User: How can a nanobody grip a small helical protein whose exposed greasy side chains lie among acidic and polar ones? The target is a carrier domain-containing protein: MTADRVRAIWCRELQRDDIMPDDDFFALGGDSLIMVRIQGAFIEELGAEVLMDQLFLHPTVGSIAAYIDSRAALAP
The starting nanobody, numbered sequentially along its chain, is: QVQLQESGGGLVQAGGSLRLSCAVSGSSISLYIMGWYRQAPGKQREFVASILSGGHTRYRDSVKGRFTISRDNAKNTVYLQMNSLKPEDTAVYYCNALLSGTVLPLEERLYWGQGTQVTVSS

This is the structural model for those sequences.
């Protein structure tokens, strides 16, 4: 599941194991540096090229995972 | 050579207002997600506000309705208007610029200012 993989990346980069799908990245202590590392992990581990603007617009595990899945469904 | 310089910090009574500025040189702020972060002594740096290159804004819940981030592309400057200040807003405030249209390595995409102190006395 995309959300499970996203959660694993967030837990690693935020150094937490208690992240729920609707927890807000910034409320968990996220910042721009951590988000850049997450973007890199999405590319390297998921093959998902997510621009930084979209990470800010979808700041929960659930919402960014849904965004990633919606992009995969629309790819030609 | 992208450089960010914050200004406008200071000492203010609770309930007062301050306007922080972040002047950027070496690149256009229109290419960046601009953000404000703050760090109180003994705490981790925390998100305050961001403004996307397309204009969408986001705020930390505890500052919504009190703080407003804005940008002036002609002056290449980002602002944080801080109203109804509380002692818990006391921190060093940093602006940053995050290049929005790329996945390049971190050192080529993310820049920080040196910070400006905001102190809110009760």
């Amino acid at each position: 599941m995309t959300a499970d993989r996203v959660r694993a990346i967030w837990c690693r980069e935020l150094q937490r194991d208690d992240i729920m799908p609707d927890d807000d990245f910034f409320a968990l202590g996220g910042d721009s540096l951590i988000m850049v590392r997450i973007q890199g992990a999405f590319i390297e581990e998921l093959g998902a090229e997510v621009l930084m603007d979209q990470l800010f617009l979808h700041p929960t595990v659930g919402s960014i995972a849904a965004y990633i899945d919606s992009r995969a469904a629309l790819a030609p | 050579q992208v450089q960010l310089q914050e200004s406008g910090g200071g000492l203010v009574q609770a309930g007062g207002s301050l306007r922080l500025s972040c002047a950027v040189s070496g690149s256009s702020i229109s290419l960046y997600i601009m953000g404000w972060y703050r760090q109180a002594p003994g705490k981790q740096r925390e998100f305050v506000a961001s403004i996307l290159s397309g204009g969408h804004t986001r705020y930390r819940d505890s500052v919504k309705g009190r703080f407003t981030i804005s940008r002036d592309n002609a002056k290449n400057t980002v602002y944080l208007q801080m109203n109804s200040l509380k002692p818990e807003d006391t921190a060093v405030y940093y602006c940053n610029a995050l290049l929005s249209g790329t996945v390049l390595p971190l050192e080529e995409r993310l820049y920080w200012g040196q910070g400006t102190q905001v102190t809110v006395s009760s």

Expert: It has to cover nonpolar surface, such as target V36, M52 and F56, without stranding polar groups such as D24, S32 and D53. All structures and outcomes here come from computed models of the interface, not from affinity measurements.

User: The opening round substitutes H56D in the binder's CDR2 and L99K in CDR3. H56 rests against target L57, and L99 grazes target M52. Does this weaken or strengthen the grip?

Expert: It is predicted to weaken it, so the starting design remains the current lead. No reliable pose emerges. Both substitutions put charge beside greasy side chains, a plausible cost.

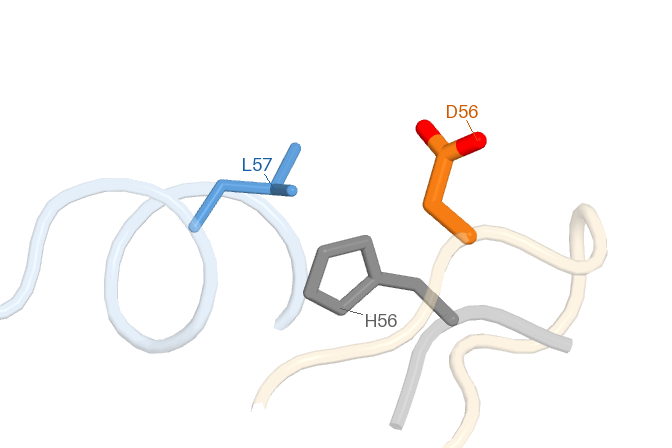
H56D beside target L57, with the old side chain gray, the new one orange and target residues blue. The close-ups each come from a single predicted structure, whose polar contacts are dashed; a bond that most other predictions lack is treated as absent in the text.

User: Is binding lost with R58Y and R109Y? R58, in CDR2, forms a salt bridge with target D24, touches F26 and P59, and hydrogen-bonds to the F56 backbone. R109, in CDR3, hydrogen-bonds to target Q39.

Expert: Yes, predicted binding declines sharply, and the pose becomes uncertain. Tyrosine cannot replace a salt bridge, though either substitution could be responsible.

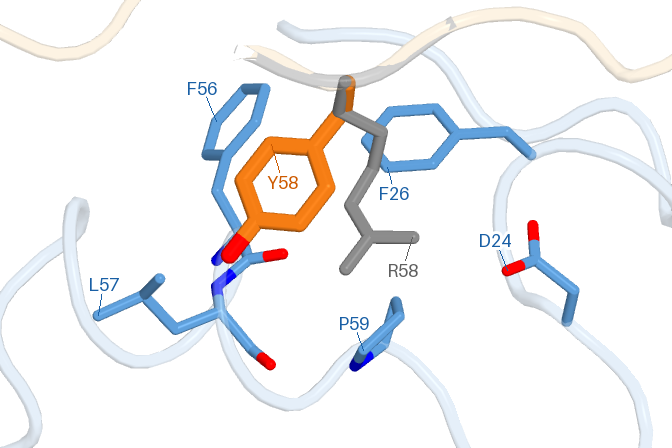
R58Y near target D24, F26 and F56, with the variant laid onto the earlier pose.

User: Rank H56M with V103L against the current lead. H56 touches target L57, while V103, in CDR3, lies against target Q39 and I43.

Expert: The variant appears stronger in the model and becomes the lead. M56 only brushes target F56, but L103 keeps valine's contacts and adds target E49 and L51. Leucine's longer reach may explain the gain, although neither substitution is isolated.

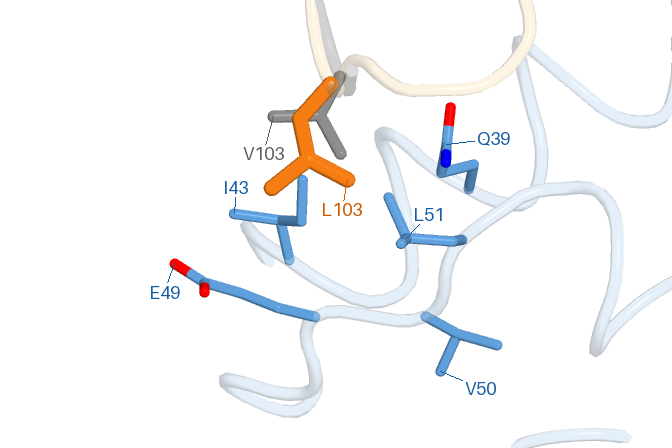
V103L among target Q39, I43, E49 and L51.

User: What do L103T and R109Q do to the grip? L103 fills that patch, and R109 now leans on target V36 while bonding to Q39.

Expert: They are expected to loosen it, so both are dropped. The model finds no dependable pose. Both side chains get shorter, and threonine is more polar than leucine, so lost nonpolar cover is a possible cause.

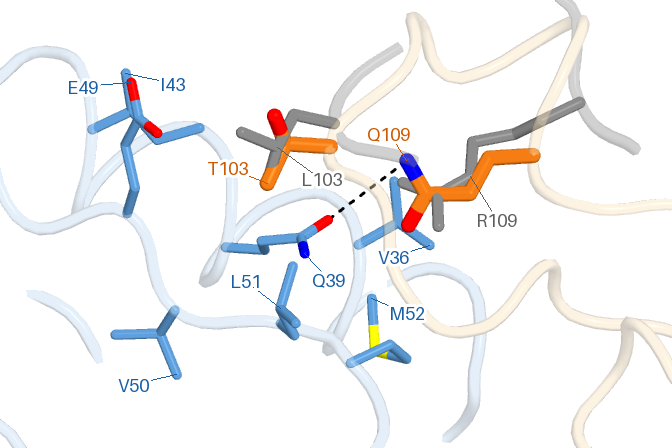
L103T and R109Q near target V36, Q39, I43 and L51.

User: Is binding lost if R109Q comes with E107G instead? E107, in CDR3, has no lasting contact with the target.

Expert: Yes, modelled binding declines. G107 makes no stable contact either, and Q109 merely skims target V36, Q39 and M52, without the hydrogen bond. Arginine's reach probably matters, though glycine could also loosen the loop.

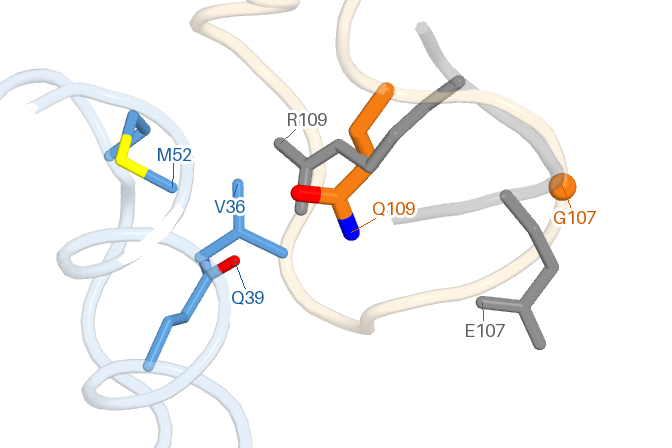
R109Q and E107G, with target V36, Q39 and M52.

User: Which binds more strongly, L110Y or the current lead? L110, in CDR3, sits against target L33.

Expert: The lead, by a wide predicted margin. The variant has no trustworthy pose. This single substitution suggests that the space beside the target helix suits leucine's shape better than a large ring with a hydroxyl.

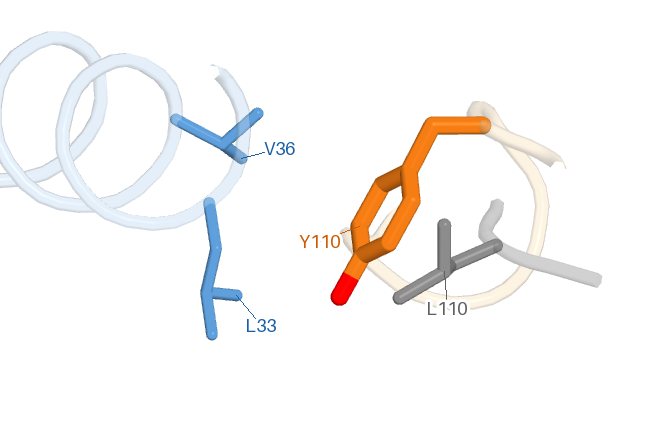
L110Y beside target L33 and V36.

User: Do L52W and N96L tighten or loosen the hold? L52, in CDR2, contacts target F56, and N96, in CDR3, grazes target L33.

Expert: They loosen it, by prediction. W52 reaches target M35, M52 and F56, and L96 settles on L33, but binder I33 loses target M52 and F56. Tryptophan may displace its neighbour, so added bulk need not improve the fit.

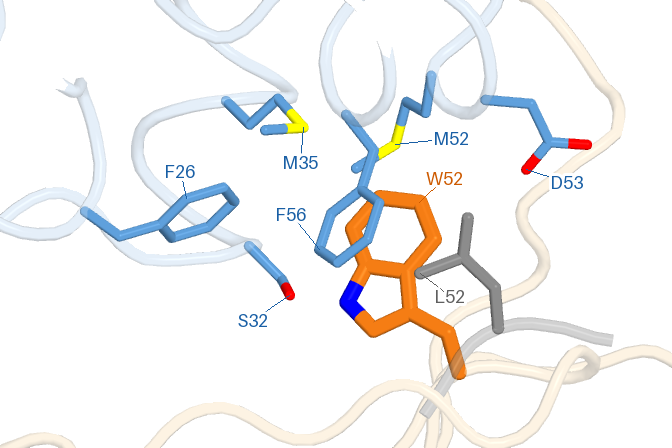
L52W near target M35, M52 and F56.

User: Is binding lost with L98E and L106H, both in CDR3? L98 touches target S32 and V36, and L106 also touches V36.

Expert: Yes, computed binding falls. The nanobody adopts a different pose, with E98 bonding to target Y67 and R71, and H106 lying along Y67, S70, R71 and L74. Burying glutamate on the original greasy patch would be costly, which may explain the move.

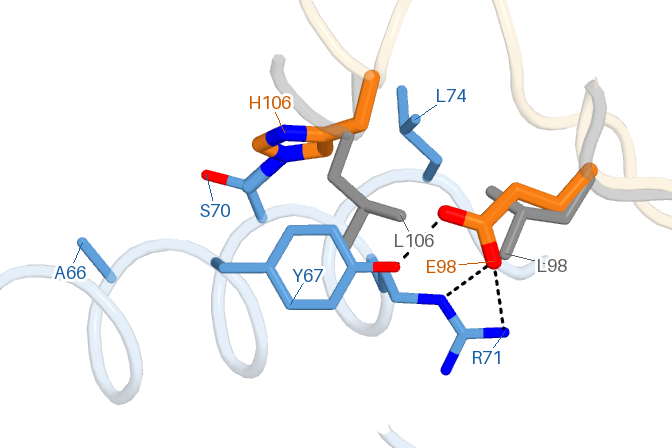
L106H and L98E near target Y67, S70 and R71, with the old binder laid onto the new pose.

User: How do N96D and G101R rank against the current lead? N96 barely meets target L33, and G101, in CDR3, barely meets target L51.

Expert: The variant is predicted to bind more strongly, and both substitutions carry forward. D96 hydrogen-bonds to target S32, as does framework Y37, while R101 finds no steady partner. A carboxylate is a good acceptor for serine's hydroxyl, but the credit cannot be divided.

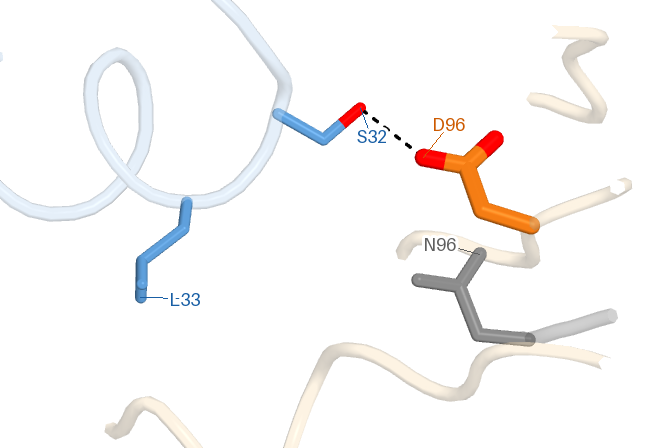
N96D beside target S32 and L33.

User: Does R58K weaken or strengthen the grip? R58 still pairs with target D24, bonds to the F56 backbone and touches P59.

Expert: It strengthens the predicted grip, giving a new lead. Yet K58 only brushes target F56, L57 and P59. The positive charge survives, but the contacts do not explain the gain.

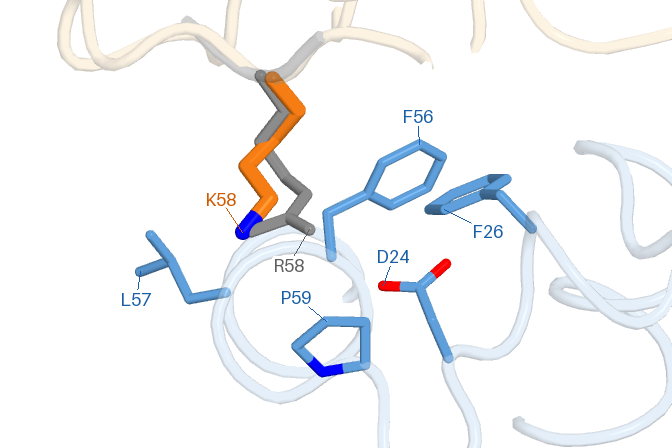
R58K near target D24, F56, L57 and P59.

User: Is binding lost when K58W replaces that lightly touching lysine?

Expert: Yes, predicted binding drops steeply. W58 lies against target F26 and F56, but binder I33 and S53 lose target D53, and binder S50 loses F56. The ring seems to disturb its neighbours, and it removes the charge near target D24.

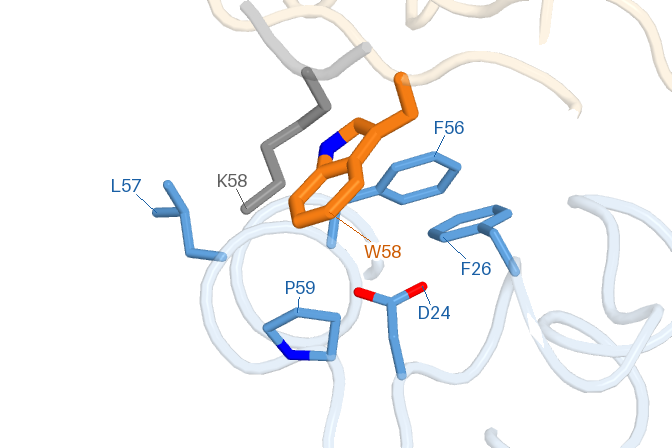
K58W near target D24, F26 and F56.

User: Rank D96P with S100N against the current lead. D96 bonds to target S32, and S100, in CDR3, skims target L51, M52 and D53.

Expert: The lead is far stronger in the prediction, and the variant's placement is unresolved. Proline cannot make that side-chain hydrogen bond and may distort the base of CDR3. Asparagine's share is unknown.

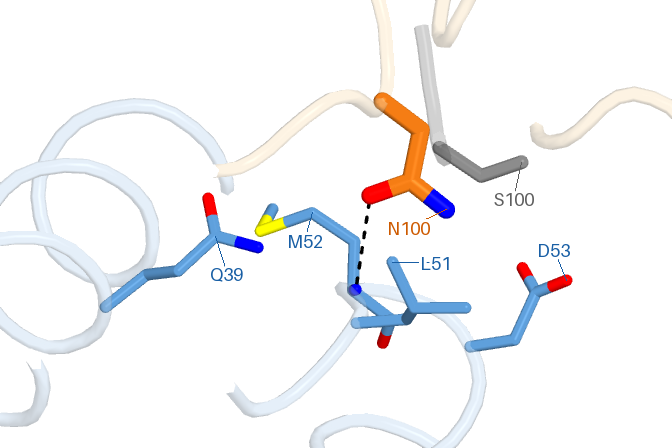
S100N near target L51, M52 and D53.

User: What does L98F alone do to the grip? L98 now nestles among target V36, M52 and F56.

Expert: It is expected to weaken it greatly, and no convincing pose remains. Phenylalanine is also nonpolar, so shape is the likely problem: a rigid ring may not fit where leucine does.

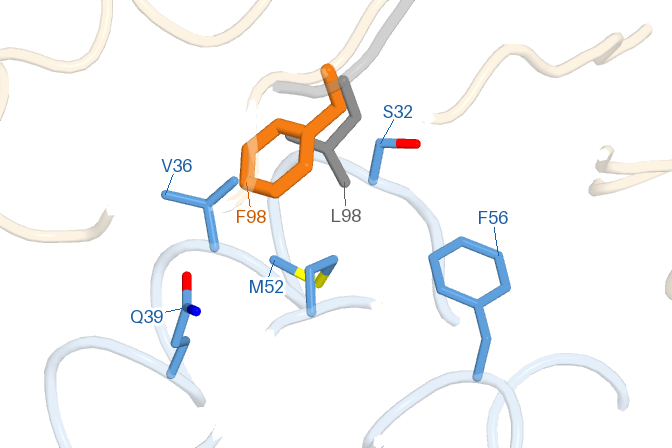
L98F among target V36, M52 and F56.

User: Is binding lost with K58N and L110I? K58 brushes target F56, L57 and P59, while L110 rests on target S32 and L33.

Expert: Yes, modelled binding declines heavily. N58 touches target F26, I110 barely reaches L33, and the neighbouring contacts lost with K58W vanish again. Since asparagine is small, missing charge may matter more than bulk, although isoleucine's different branching could contribute.

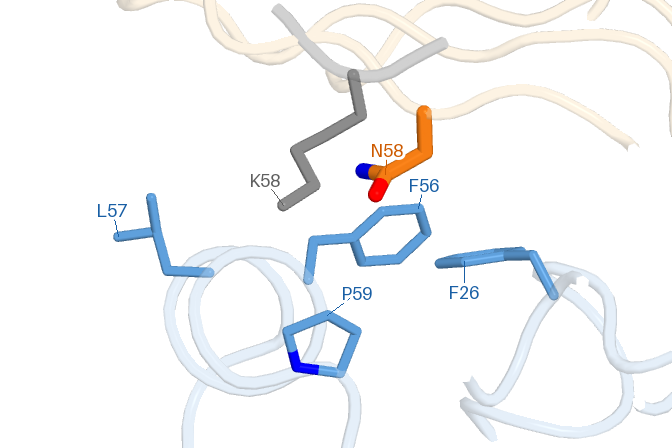
K58N near target F26, F56 and P59.

User: Which is stronger, the current lead or S53Y with K58M? S53, in CDR2, hydrogen-bonds to target D53, and K58 keeps its light contacts.

Expert: The lead is predicted to bind more strongly. Y53 loses the hydrogen bond and just grazes target D53, while M58 lies on target F56. Methionine resembles lysine without its charge, again suggesting that charge helps, though S53Y clouds the comparison.

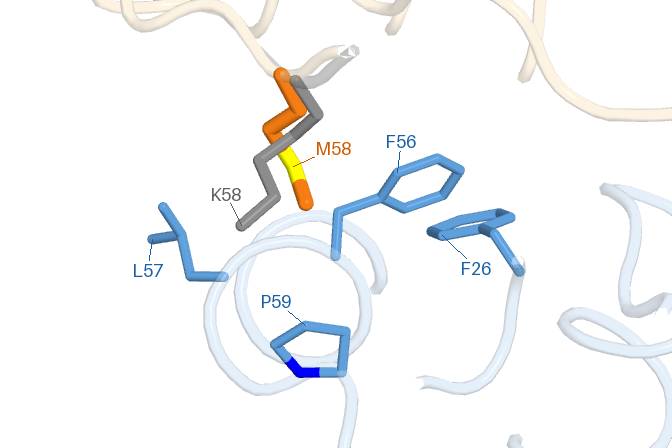
K58M near target F26, F56 and P59.

User: Do M56H and L106A weaken or strengthen the hold? M56 now contacts target L57, and L106 contacts target L33 and V36.

Expert: They strengthen it in the model, and both are kept. The restored H56 also touches target L57. A106 barely reaches target L33 and V36, while binder R109 gains contact with V36. Alanine may make room for arginine, but neither substitution is tested alone.

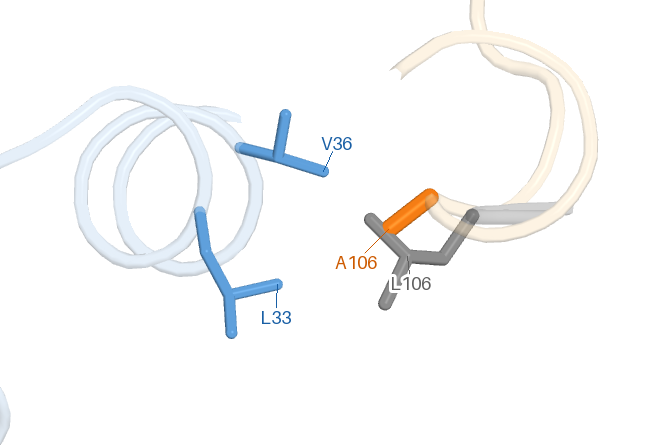
L106A beside target L33 and V36.

User: Is binding lost with R101Y? In the current lead, R101 forms a salt bridge with target D53.

Expert: No, predicted binding is preserved at about the same level, and the lead keeps arginine. Y101 rests on target L51 and hydrogen-bonds to D53, as does binder S100. These contacts plausibly offset the lost salt bridge.

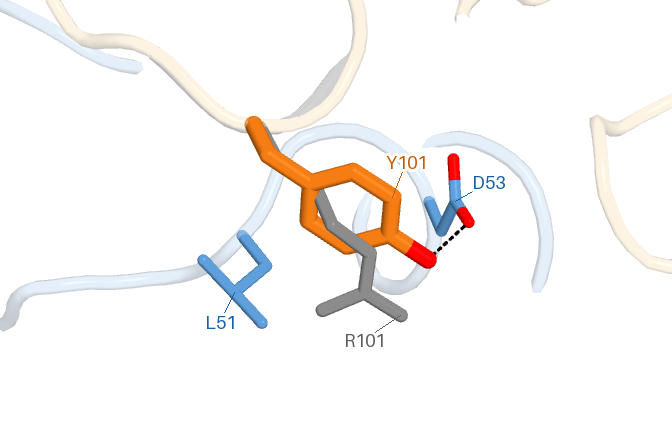
R101Y beside target L51 and D53.

User: Rank I33Y with L98F against the current lead. I33, in CDR1, touches target M52, D53 and F56, and L98 touches target V36, M52 and F56.

Expert: The lead is much stronger by prediction, and the variant has no credible pose. Two rings may crowd this shared patch, but L98F was already very damaging alone, so this says little about I33Y.

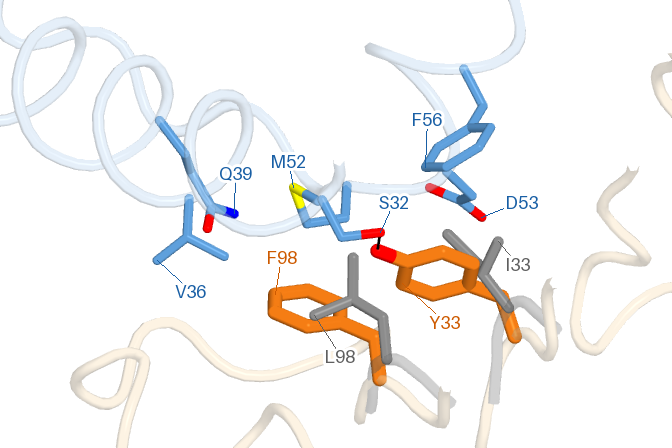
I33Y and L98F around target V36, M52, D53 and F56.

User: How do R109S and L110N affect the grip? R109 contacts target V36 and bonds to Q39, while L110 covers target S32 and L33.

Expert: They are predicted to weaken it. S109 only skims target V36, and N110 only skims S32 and L33. Binder S100 gains backbone hydrogen bonds to target M52 and D53, but these apparently cannot make up for the shorter reach and lost nonpolar contact.

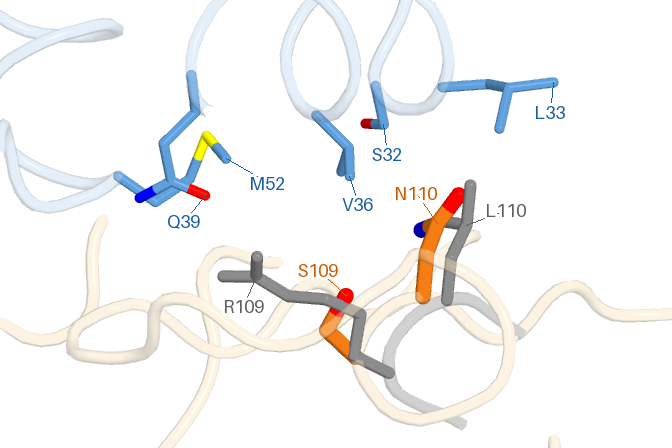
L110N and R109S near target S32, L33, V36 and Q39.

User: Which design comes out best, and what does this target want?

Expert: The best carries R58K, N96D, G101R, V103L and L106A, with histidine back at 56. It is predicted to bind far better than the start, with a confidently modelled interface: QVQLQESGGGLVQAGGSLRLSCAVSGSSISLYIMGWYRQAPGKQREFVASILSGGHTKYRDSVKGRFTISRDNAKNTVYLQMNSLKPEDTAVYYCDALLSRTLLPAEERLYWGQGTQVTVSS

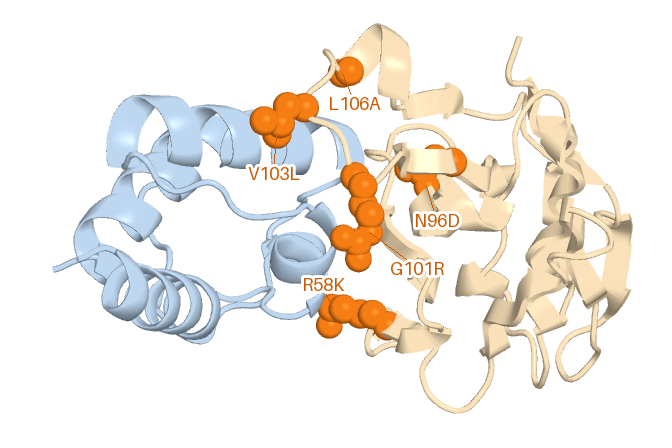
The final complex, with the target pale blue, the binder pale orange and side chains that differ from the start as orange spheres.

The predictions favor medium-sized aliphatic side chains over the target's greasy centre. Binder I33, L52 and L98 converge on target F56, with L98 also covering V36 and M52. Binder L110 covers target L33, L103 lies against Q39 and I43, and framework F47 meets F26.

Around that centre, they favor matched polar partners. Binder position 58 prefers a positive charge, especially lysine, which in the final model pairs with target D24. Binder D96 and Y37 hydrogen-bond to target S32, the long R109 reaches Q39, and either arginine or tyrosine at 101 serves D53. Position 106 can be small.

The clearest predicted penalties come from aromatic rings at binder positions 58, 98 and 110. With less certainty, because those substitutions came in pairs, the predictions also disfavor removing the charge at 58, shortening 109, placing proline at 96, and putting charged or polar groups in place of the leucines at 98, 103 and 110.